# A nanobody at the tyrosine loop of a Bacillales regulator

A tyrosine on a loop is the only aromatic residue in this site, which otherwise offers mostly small, polar and charged side chains. The target is a putative transcriptional regulator from Bacillales, and the binder is a nanobody. Every structure and binding outcome here is computed rather than measured.

Target sequence: MIVIKLKETMKAQGYNIGTLAEAAGMHRNGISKILRGVNSGIEYETLERLCKALSCKVGDIIEYVEEDSAE

Starting nanobody: QVQLVESGGALVQPGGSLRLSCAASGFIDRDAQMRWYRQAPGKEREWVAGILLRDGAISYEDSVKGRFTISRDDARNTVYLQMNSLKPEDTAVYYCAKVVRSEYGPPPFYWGQGTQVTVSS

Modelled complex:
């Protein structure tokens, strides 16, 4: 399954939804939808904006976890 | 090894101005970001402004836009935060941070010791 890790990553860096939106040049609603996990996908440009703002890799935003190992 | 030293914090009246400095004593990687954070009493440390060193992109949290300006002097390895139209709610310890891209896990942060800004009449 796909696990969204954005909440932990942004919170660890002192961001909330509003301030991450400003740092990444995104709309707050776009970040909120990712955090709720309701998106069927994330655009490459969106991943790039988040990685730049958070100084992180894609794997810090989104991760595939095998269902056998998922808890 | 990078050491960050903030300076310029002071007691000022509402409407006043201050310029904070963050001097770095080591190599600053082009892939790093420099950020200003602040921590008010009883609150968590919050992001205020940042600059991406690779392309110079600058961003601000909403409550400081138009009042605060982040800038850098590469020759002095120094980042500045010009704070104008200061308000009592800007009262906090201000921290400079260098944020380095990590291949694994959370990016490493290098923090200064902080400089106190107090805005009161």
């Amino acid at each position: 399954m796909i696990v969204i890790k954005l909440k932990e990553t942004m919170k660890a860096q002192g961001y909330n939804i509003g301030t991450l939106a400003e740092a990444a040049g995104m709309h707050r609603n776009g970040i909120s939808k990712i955090l709720r996990g309701v998106n069927s996908g994330i655009e490459y440009e969106t991943l790039e904006r988040l990685c730049k703002a958070l100084s992180c890799k894609v794997g810090d935003i989104i991760e595939y976890v095998e269902e056998d190992s998922a808890e | 090894q990078v050491q960050l030293v903030e300076s310029g914090g002071a007691l000022v009246q509402p409407g006043g101005s201050l310029r904070l400095s963050c001097a770095a004593s080591g190599f600053i990687d082009r892939d790093a970001q420099m950020r200003w954070y602040r921590q008010a009493p009883g609150k968590e440390r919050e992001w205020v402004a940042g600059i991406l060193l690779r392309d110079g992109a600058i961003s601000y949290e909403d409550s400081v836009k138009g009042r605060f300006t982040i800038s850098r002097d590469d020759a002095r390895n120094t980042v500045y935060l010009q704070m104008n139209s200061l308000k009592p709610e800007d009262t906090a310890v201000y921290y400079c941070a260098k944020v380095v891209r990590s291949e694994y896990g959370p990016p490493p942060f290098y923090w200064g010791q902080g400089t106190q800004v107090t805005v009161s009449s």

Numbering runs sequentially along each chain, not by an antibody scheme. Each trial makes substitutions in the incumbent, the best nanobody so far.

## Binder R35 and the tyrosine loop

Trial 1. Is the variant with R35L and P107Y predicted to bind less well than the starting design?

Prediction: Yes, less well. Binder R35, in CDR1, lies against target Y15 and hydrogen-bonds to target Q13, Y15 and the A53 backbone. Binder P107, in CDR3, rests on target S55. Leucine cannot form those side-chain bonds, a plausible cause, but the variant has no reliable pose and both substitutions may contribute.

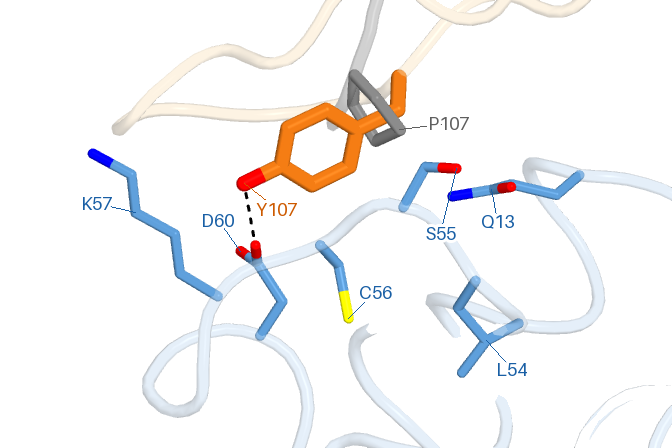
P107Y beside target S55, C56 and K57, with the old side chain gray, the new one orange and target residues blue. Dashes in these pictures mark polar contacts in a single prediction; the description keeps to bonds found in a majority of the models.

Trial 2. Claim: the variant with R35Y and F109W binds about as well as the incumbent. True or false?

Prediction: False; it binds worse. Binder F109, in CDR3, leans on target Q13, which binder R35 also contacts. Two new rings may crowd that glutamine, though the variant's placement is too uncertain to tell.

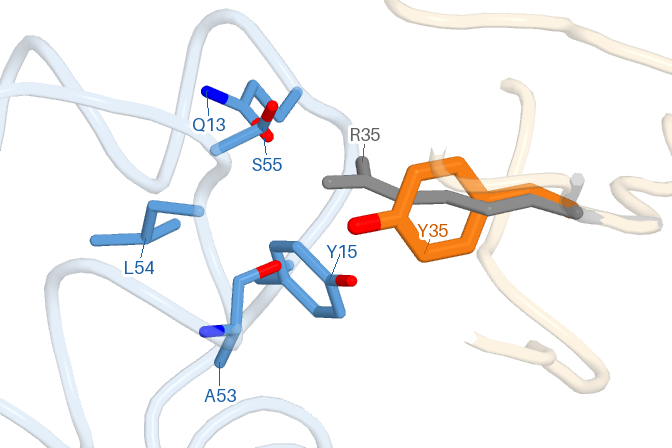
R35Y laid onto the earlier design's pose, near target Q13, Y15 and A53.

Trial 3. Is the R35N variant predicted to be the better binder?

Prediction: No, worse. This lone substitution leaves no dependable pose. Asparagine can donate hydrogen bonds, but is probably too short to link target Q13, Y15 and A53 as arginine does.

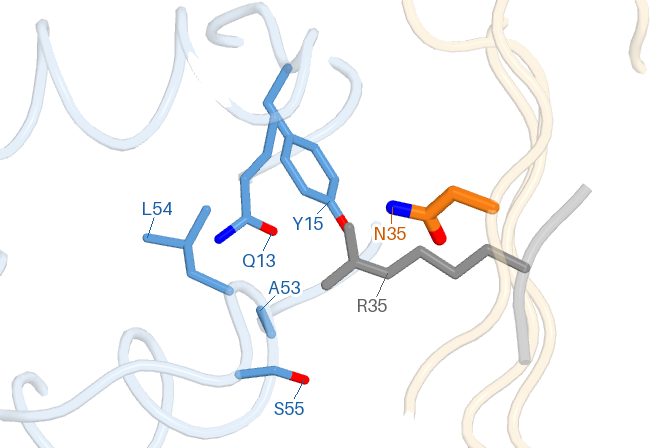
R35N with target Q13, Y15 and A53.

Trial 4. Do R35K and R101E together help or hurt?

Prediction: They hurt. Binder R101, in CDR3, bonds through its backbone to target S55 and lies against the similarly charged target K57. Glutamate should ease that repulsion, and lysine preserves the charge at binder position 35, yet no convincing complex emerges. Losing the branched hydrogen-bonding head of binder R35 may outweigh any gain.

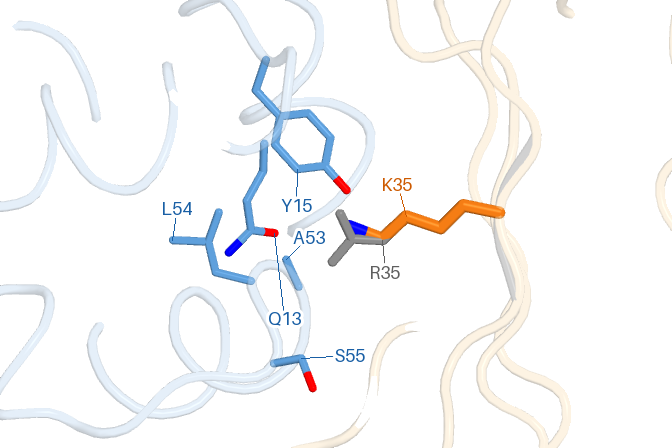
R35K laid onto the earlier design's pose, beside target Q13, Y15 and A53.

## CDR3 beside target Q13

Trial 5. What is the call on F109L: keep, cut or indifferent?

Prediction: Keep; binding improves, and this variant becomes the incumbent. Leucine still sits against target Q13, and its smaller size may let the nanobody settle differently. Binder Q33 gains a hydrogen bond to target S55, and binder Y37 meets target G14.

There are costs. Binder K65 loses its salt bridge to target E22, binder R101 loses its backbone bond to target S55, and binder E61 leaves target T19 and nears the like charge of target E22.

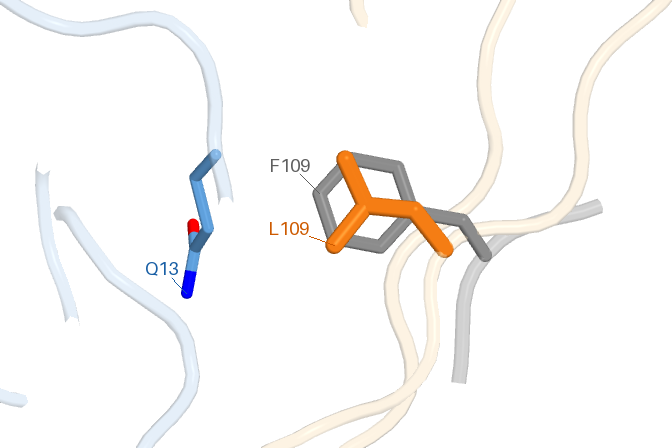
F109L beside target Q13.

## The CDRs around target K52, A23 and K57

Trial 6. Does the variant with L52N and S102D bind less well than the incumbent?

Prediction: Yes, far less well. Binder L52, in CDR2, rests against target K52, whereas asparagine only grazes it. Binder position 102, in CDR3, hardly reaches target K57 before or after, and binder Q33 loses its bond to target S55. The lost packing and bond may explain the drop, but neither substitution is tested alone.

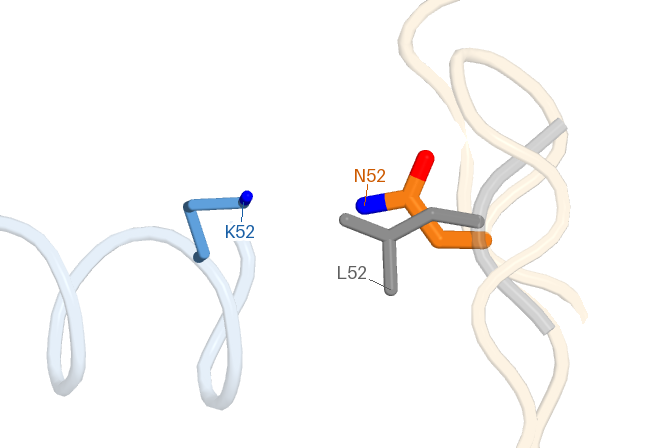
L52N beside target K52.

Trial 7. Claim: I58R, S59K and S102D together leave binding about the same. True or false?

Prediction: False; binding is far worse. In CDR2, binder I58 has no steady partner and binder S59 touches target A23, while binder S102 skims target K57. The variant cannot be placed reliably, so contacts do not explain the loss.

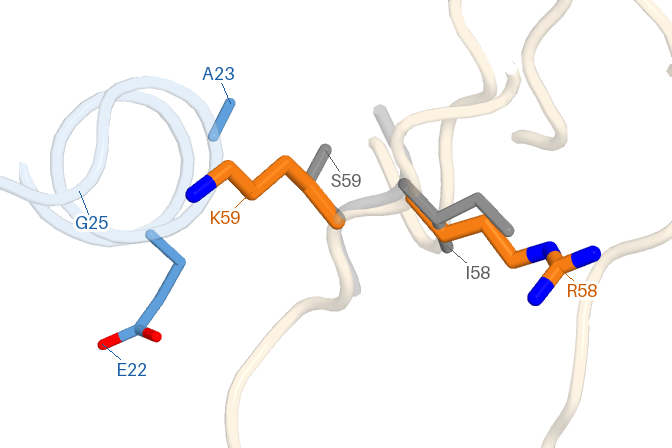
S59K and I58R near target E22, A23 and G25.

Trial 8. Is the variant with Q33T and S102E the better binder?

Prediction: No, far worse. Binder Q33, in CDR1, hydrogen-bonds to target S55 and the backbone of target K52 and A53. Threonine probably lacks the reach for this. With no trustworthy pose, however, a cost from the new glutamate near target K57 cannot be excluded.

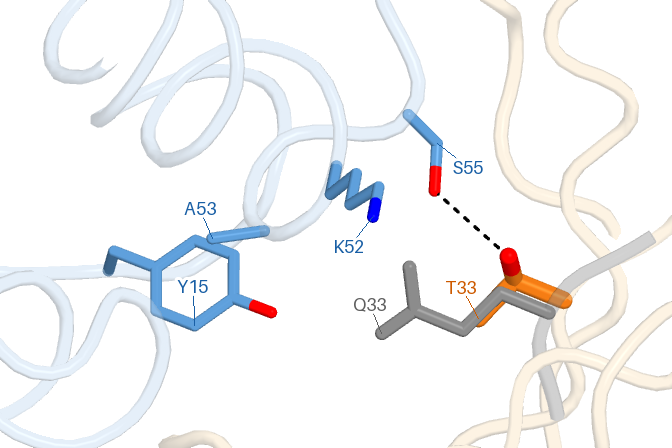
Q33T with target K52, A53 and S55.

Trial 9. Does pairing S102D with P108I help or hurt?

Prediction: It helps, and both join the incumbent. Where serine made only glancing contact, binder D102 hydrogen-bonds through its backbone to target K57, as binder G105 now does too. Binder Y37 loses contact with target G14.

Binder position 108 has no steady partner as proline or isoleucine. Removing proline may let CDR3 rearrange while aspartate's charge suits the nearby lysine, but the credit belongs to the pair.

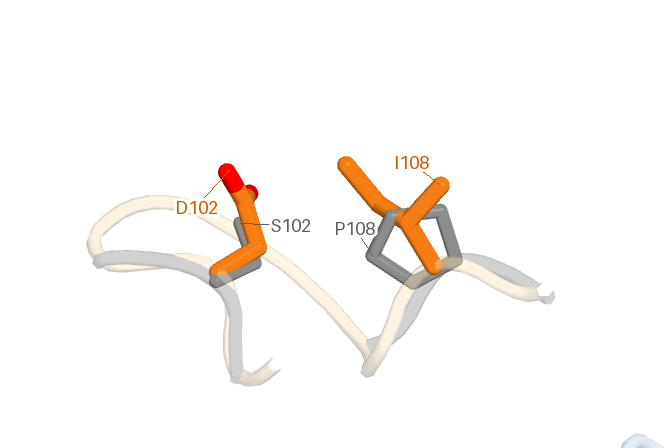
S102D and P108I, with no target residue close enough to be drawn.

Trial 10. What is the call on E103W: keep, cut or indifferent?

Prediction: Cut; binding worsens greatly. Both side chains only brush target K57, and binder R101 loses its packing against target S55. These contacts hardly explain so large a drop; removing a negative charge near the lysine may matter.

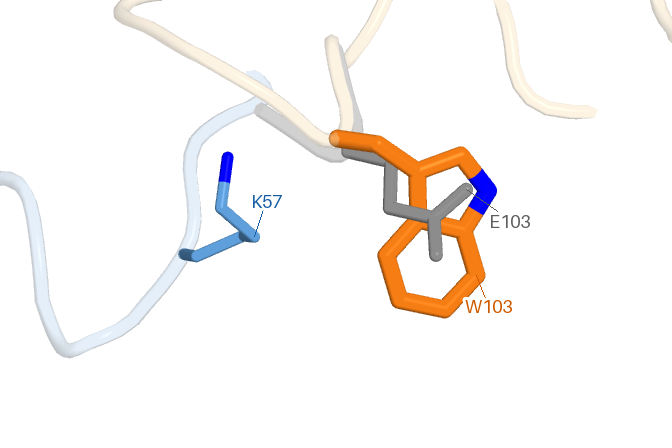
E103W near target K57.

## CDR1 and CDR3 around target Y15 and S55

Trial 11. Does the variant with R35K and V99A bind less well than the incumbent?

Prediction: Yes, less well. Lysine keeps the hydrogen bonds to target Q13, Y15 and A53 but no longer packs against the tyrosine. In CDR3, alanine scarcely reaches target S55, where valine rested, and binder R101 trades packing on that serine for a backbone-to-backbone bond. The result suggests that packing matters alongside hydrogen bonding, though the two substitutions cannot be separated.

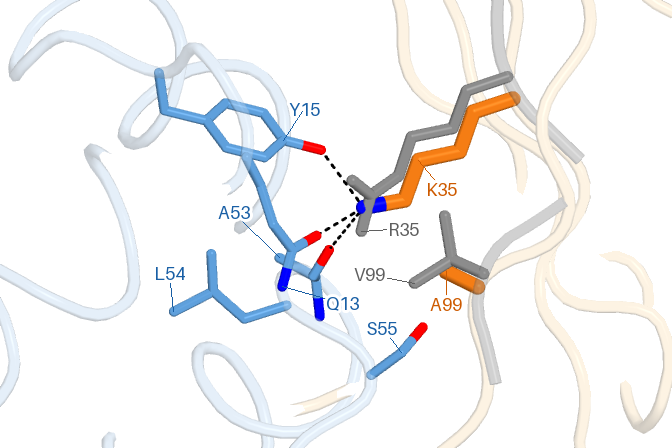
R35K and V99A with target Q13, Y15, A53 and S55.

Trial 12. Claim: the variant with R35L and V100H roughly matches the incumbent. True or false?

Prediction: False; it binds far worse. Binder V100, in CDR3, has only marginal contact with target S55, and the variant finds no settled pose. Leucine again offers nothing to arginine's hydrogen-bond partners, a likely cost to which histidine may add.

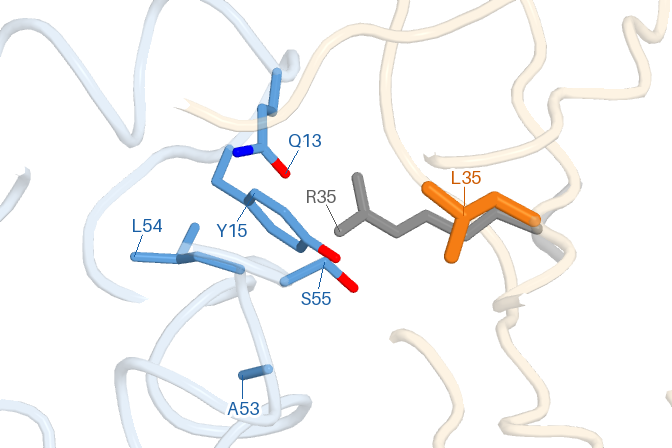
R35L laid onto the earlier design's pose, near target Q13, Y15 and A53.

Trial 13. Do R35Y, V99T and E103K make the better binder?

Prediction: No, a far worse one. The substitutions replace the arginine at target Y15, make a side chain facing target S55 polar, and put positive charge near target K57. Each could be harmful, and there is no reliable pose to distinguish them.

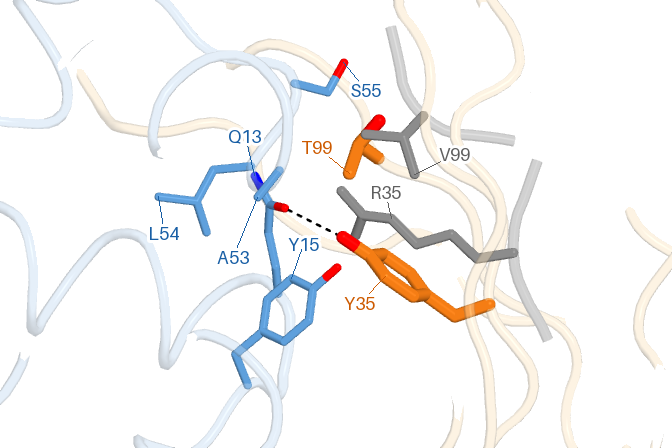
R35Y and V99T with target Q13, Y15 and S55.

## The CDR2 and CDR3 flanks

Trial 14. Do L52D and L109Y together help or hurt?

Prediction: They hurt badly. In this incumbent, binder L52 only grazes target K52, while binder L109 rests on target Q13. Aspartate might be expected to attract the lysine, but the variant's position is unresolved. Restoring a ring beside target Q13 may undo the benefit of F109L.

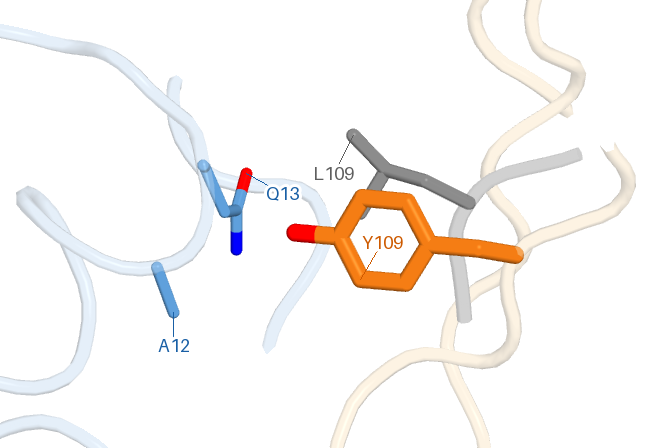
L109Y beside target A12 and Q13.

Trial 15. What is the call on R35Q, V99S and P107L: keep, cut or indifferent?

Prediction: Cut; binding worsens greatly. Binder V99 and P107 both lie against target S55, and the proline also meets target C56. Glutamine lacks arginine's reach and charge at target Y15, serine offers less packing surface, and leucine releases proline's backbone constraint. Without a credible pose, all remain possible causes.

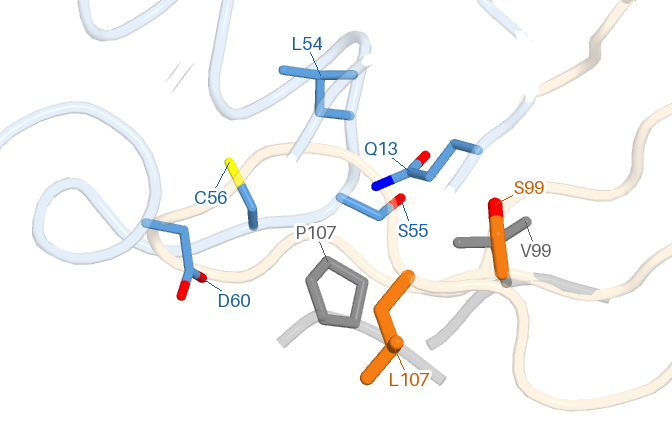
P107L and V99S laid onto the earlier design's pose, near target S55, C56 and D60.

Trial 16. Does the variant with E103L and G105I bind less well than the incumbent?

Prediction: Yes, far less well. Binder E103 lightly touches target K57, to which the backbone of binder G105 hydrogen-bonds. Two hydrophobic side chains may suit this charged neighborhood poorly, and branched isoleucine may distort the loop, but the new contacts are uncertain.

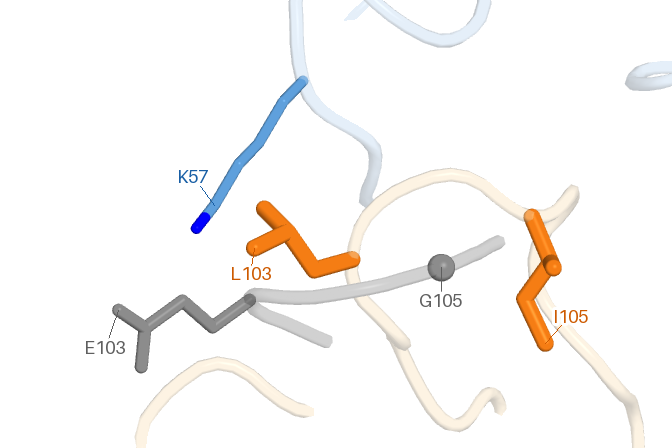
G105I and E103L near target K57.

Trial 17. Claim: the variant with L52N, S59K and G105Q binds about as well as the incumbent. True or false?

Prediction: False; it binds better and becomes the incumbent. Each position keeps its role: binder N52 grazes target K52, binder K59 rests on target A23, and the backbone of binder Q105 bonds to target K57.

Elsewhere, binder Y37 regains target G14 and binder P106 meets target D60. Binder V99 leaves target S55, and binder R101 loses its packing and hydrogen bond with target C56. These exchanges reveal no single cause. L52N and S59K both appeared in losing combinations, so a failed group need not condemn each member.

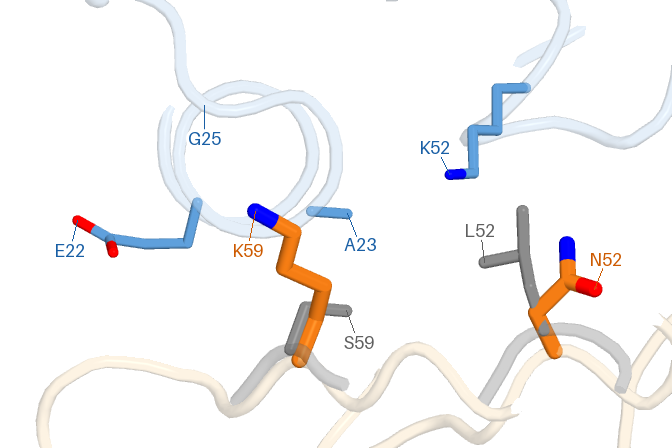
S59K and L52N with target E22, A23, G25 and K52.

## The whole interface

The best design carries L52N, S59K, S102D, G105Q, P108I and F109L. It is predicted to bind far better than the start, with a confidently modelled interface.

Final nanobody: QVQLVESGGALVQPGGSLRLSCAASGFIDRDAQMRWYRQAPGKEREWVAGINLRDGAIKYEDSVKGRFTISRDDARNTVYLQMNSLKPEDTAVYYCAKVVRDEYQPPILYWGQGTQVTVSS

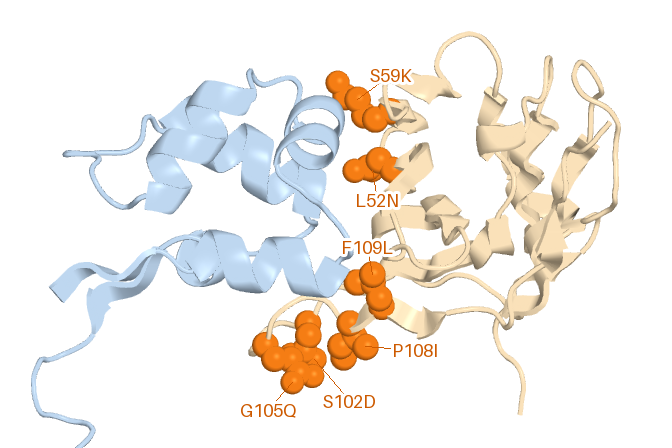
The whole final complex, with the target pale blue, the binder pale orange and side chains that differ from the start as orange spheres.

What does this target want from a binder?

The predictions favor long hydrogen-bonding side chains in CDR1: binder R35 links target Q13, Y15 and A53, while binder Q33 reaches target K52, A53 and S55. Framework aromatics, never varied here, support them, with binder Y37 on target Q13 and G14, and binder W47 on target Y15, T19 and A23. Binder D55 adds a salt bridge to target K52.

In CDR3, the predictions favor leucine over a ring at binder position 109. They also favor a loop that presents backbone at positions 102 and 105 to target K57, keeps acidic residues nearby, and lays prolines against target C56 and D60.

They argue most directly against replacing binder R35, since every variant that does so fares worse, and against tryptophan at binder position 103. Shortening binder Q33, replacing binder P107 and otherwise removing the charge of binder E103 also look unfavorable, though that evidence comes only from combined substitutions.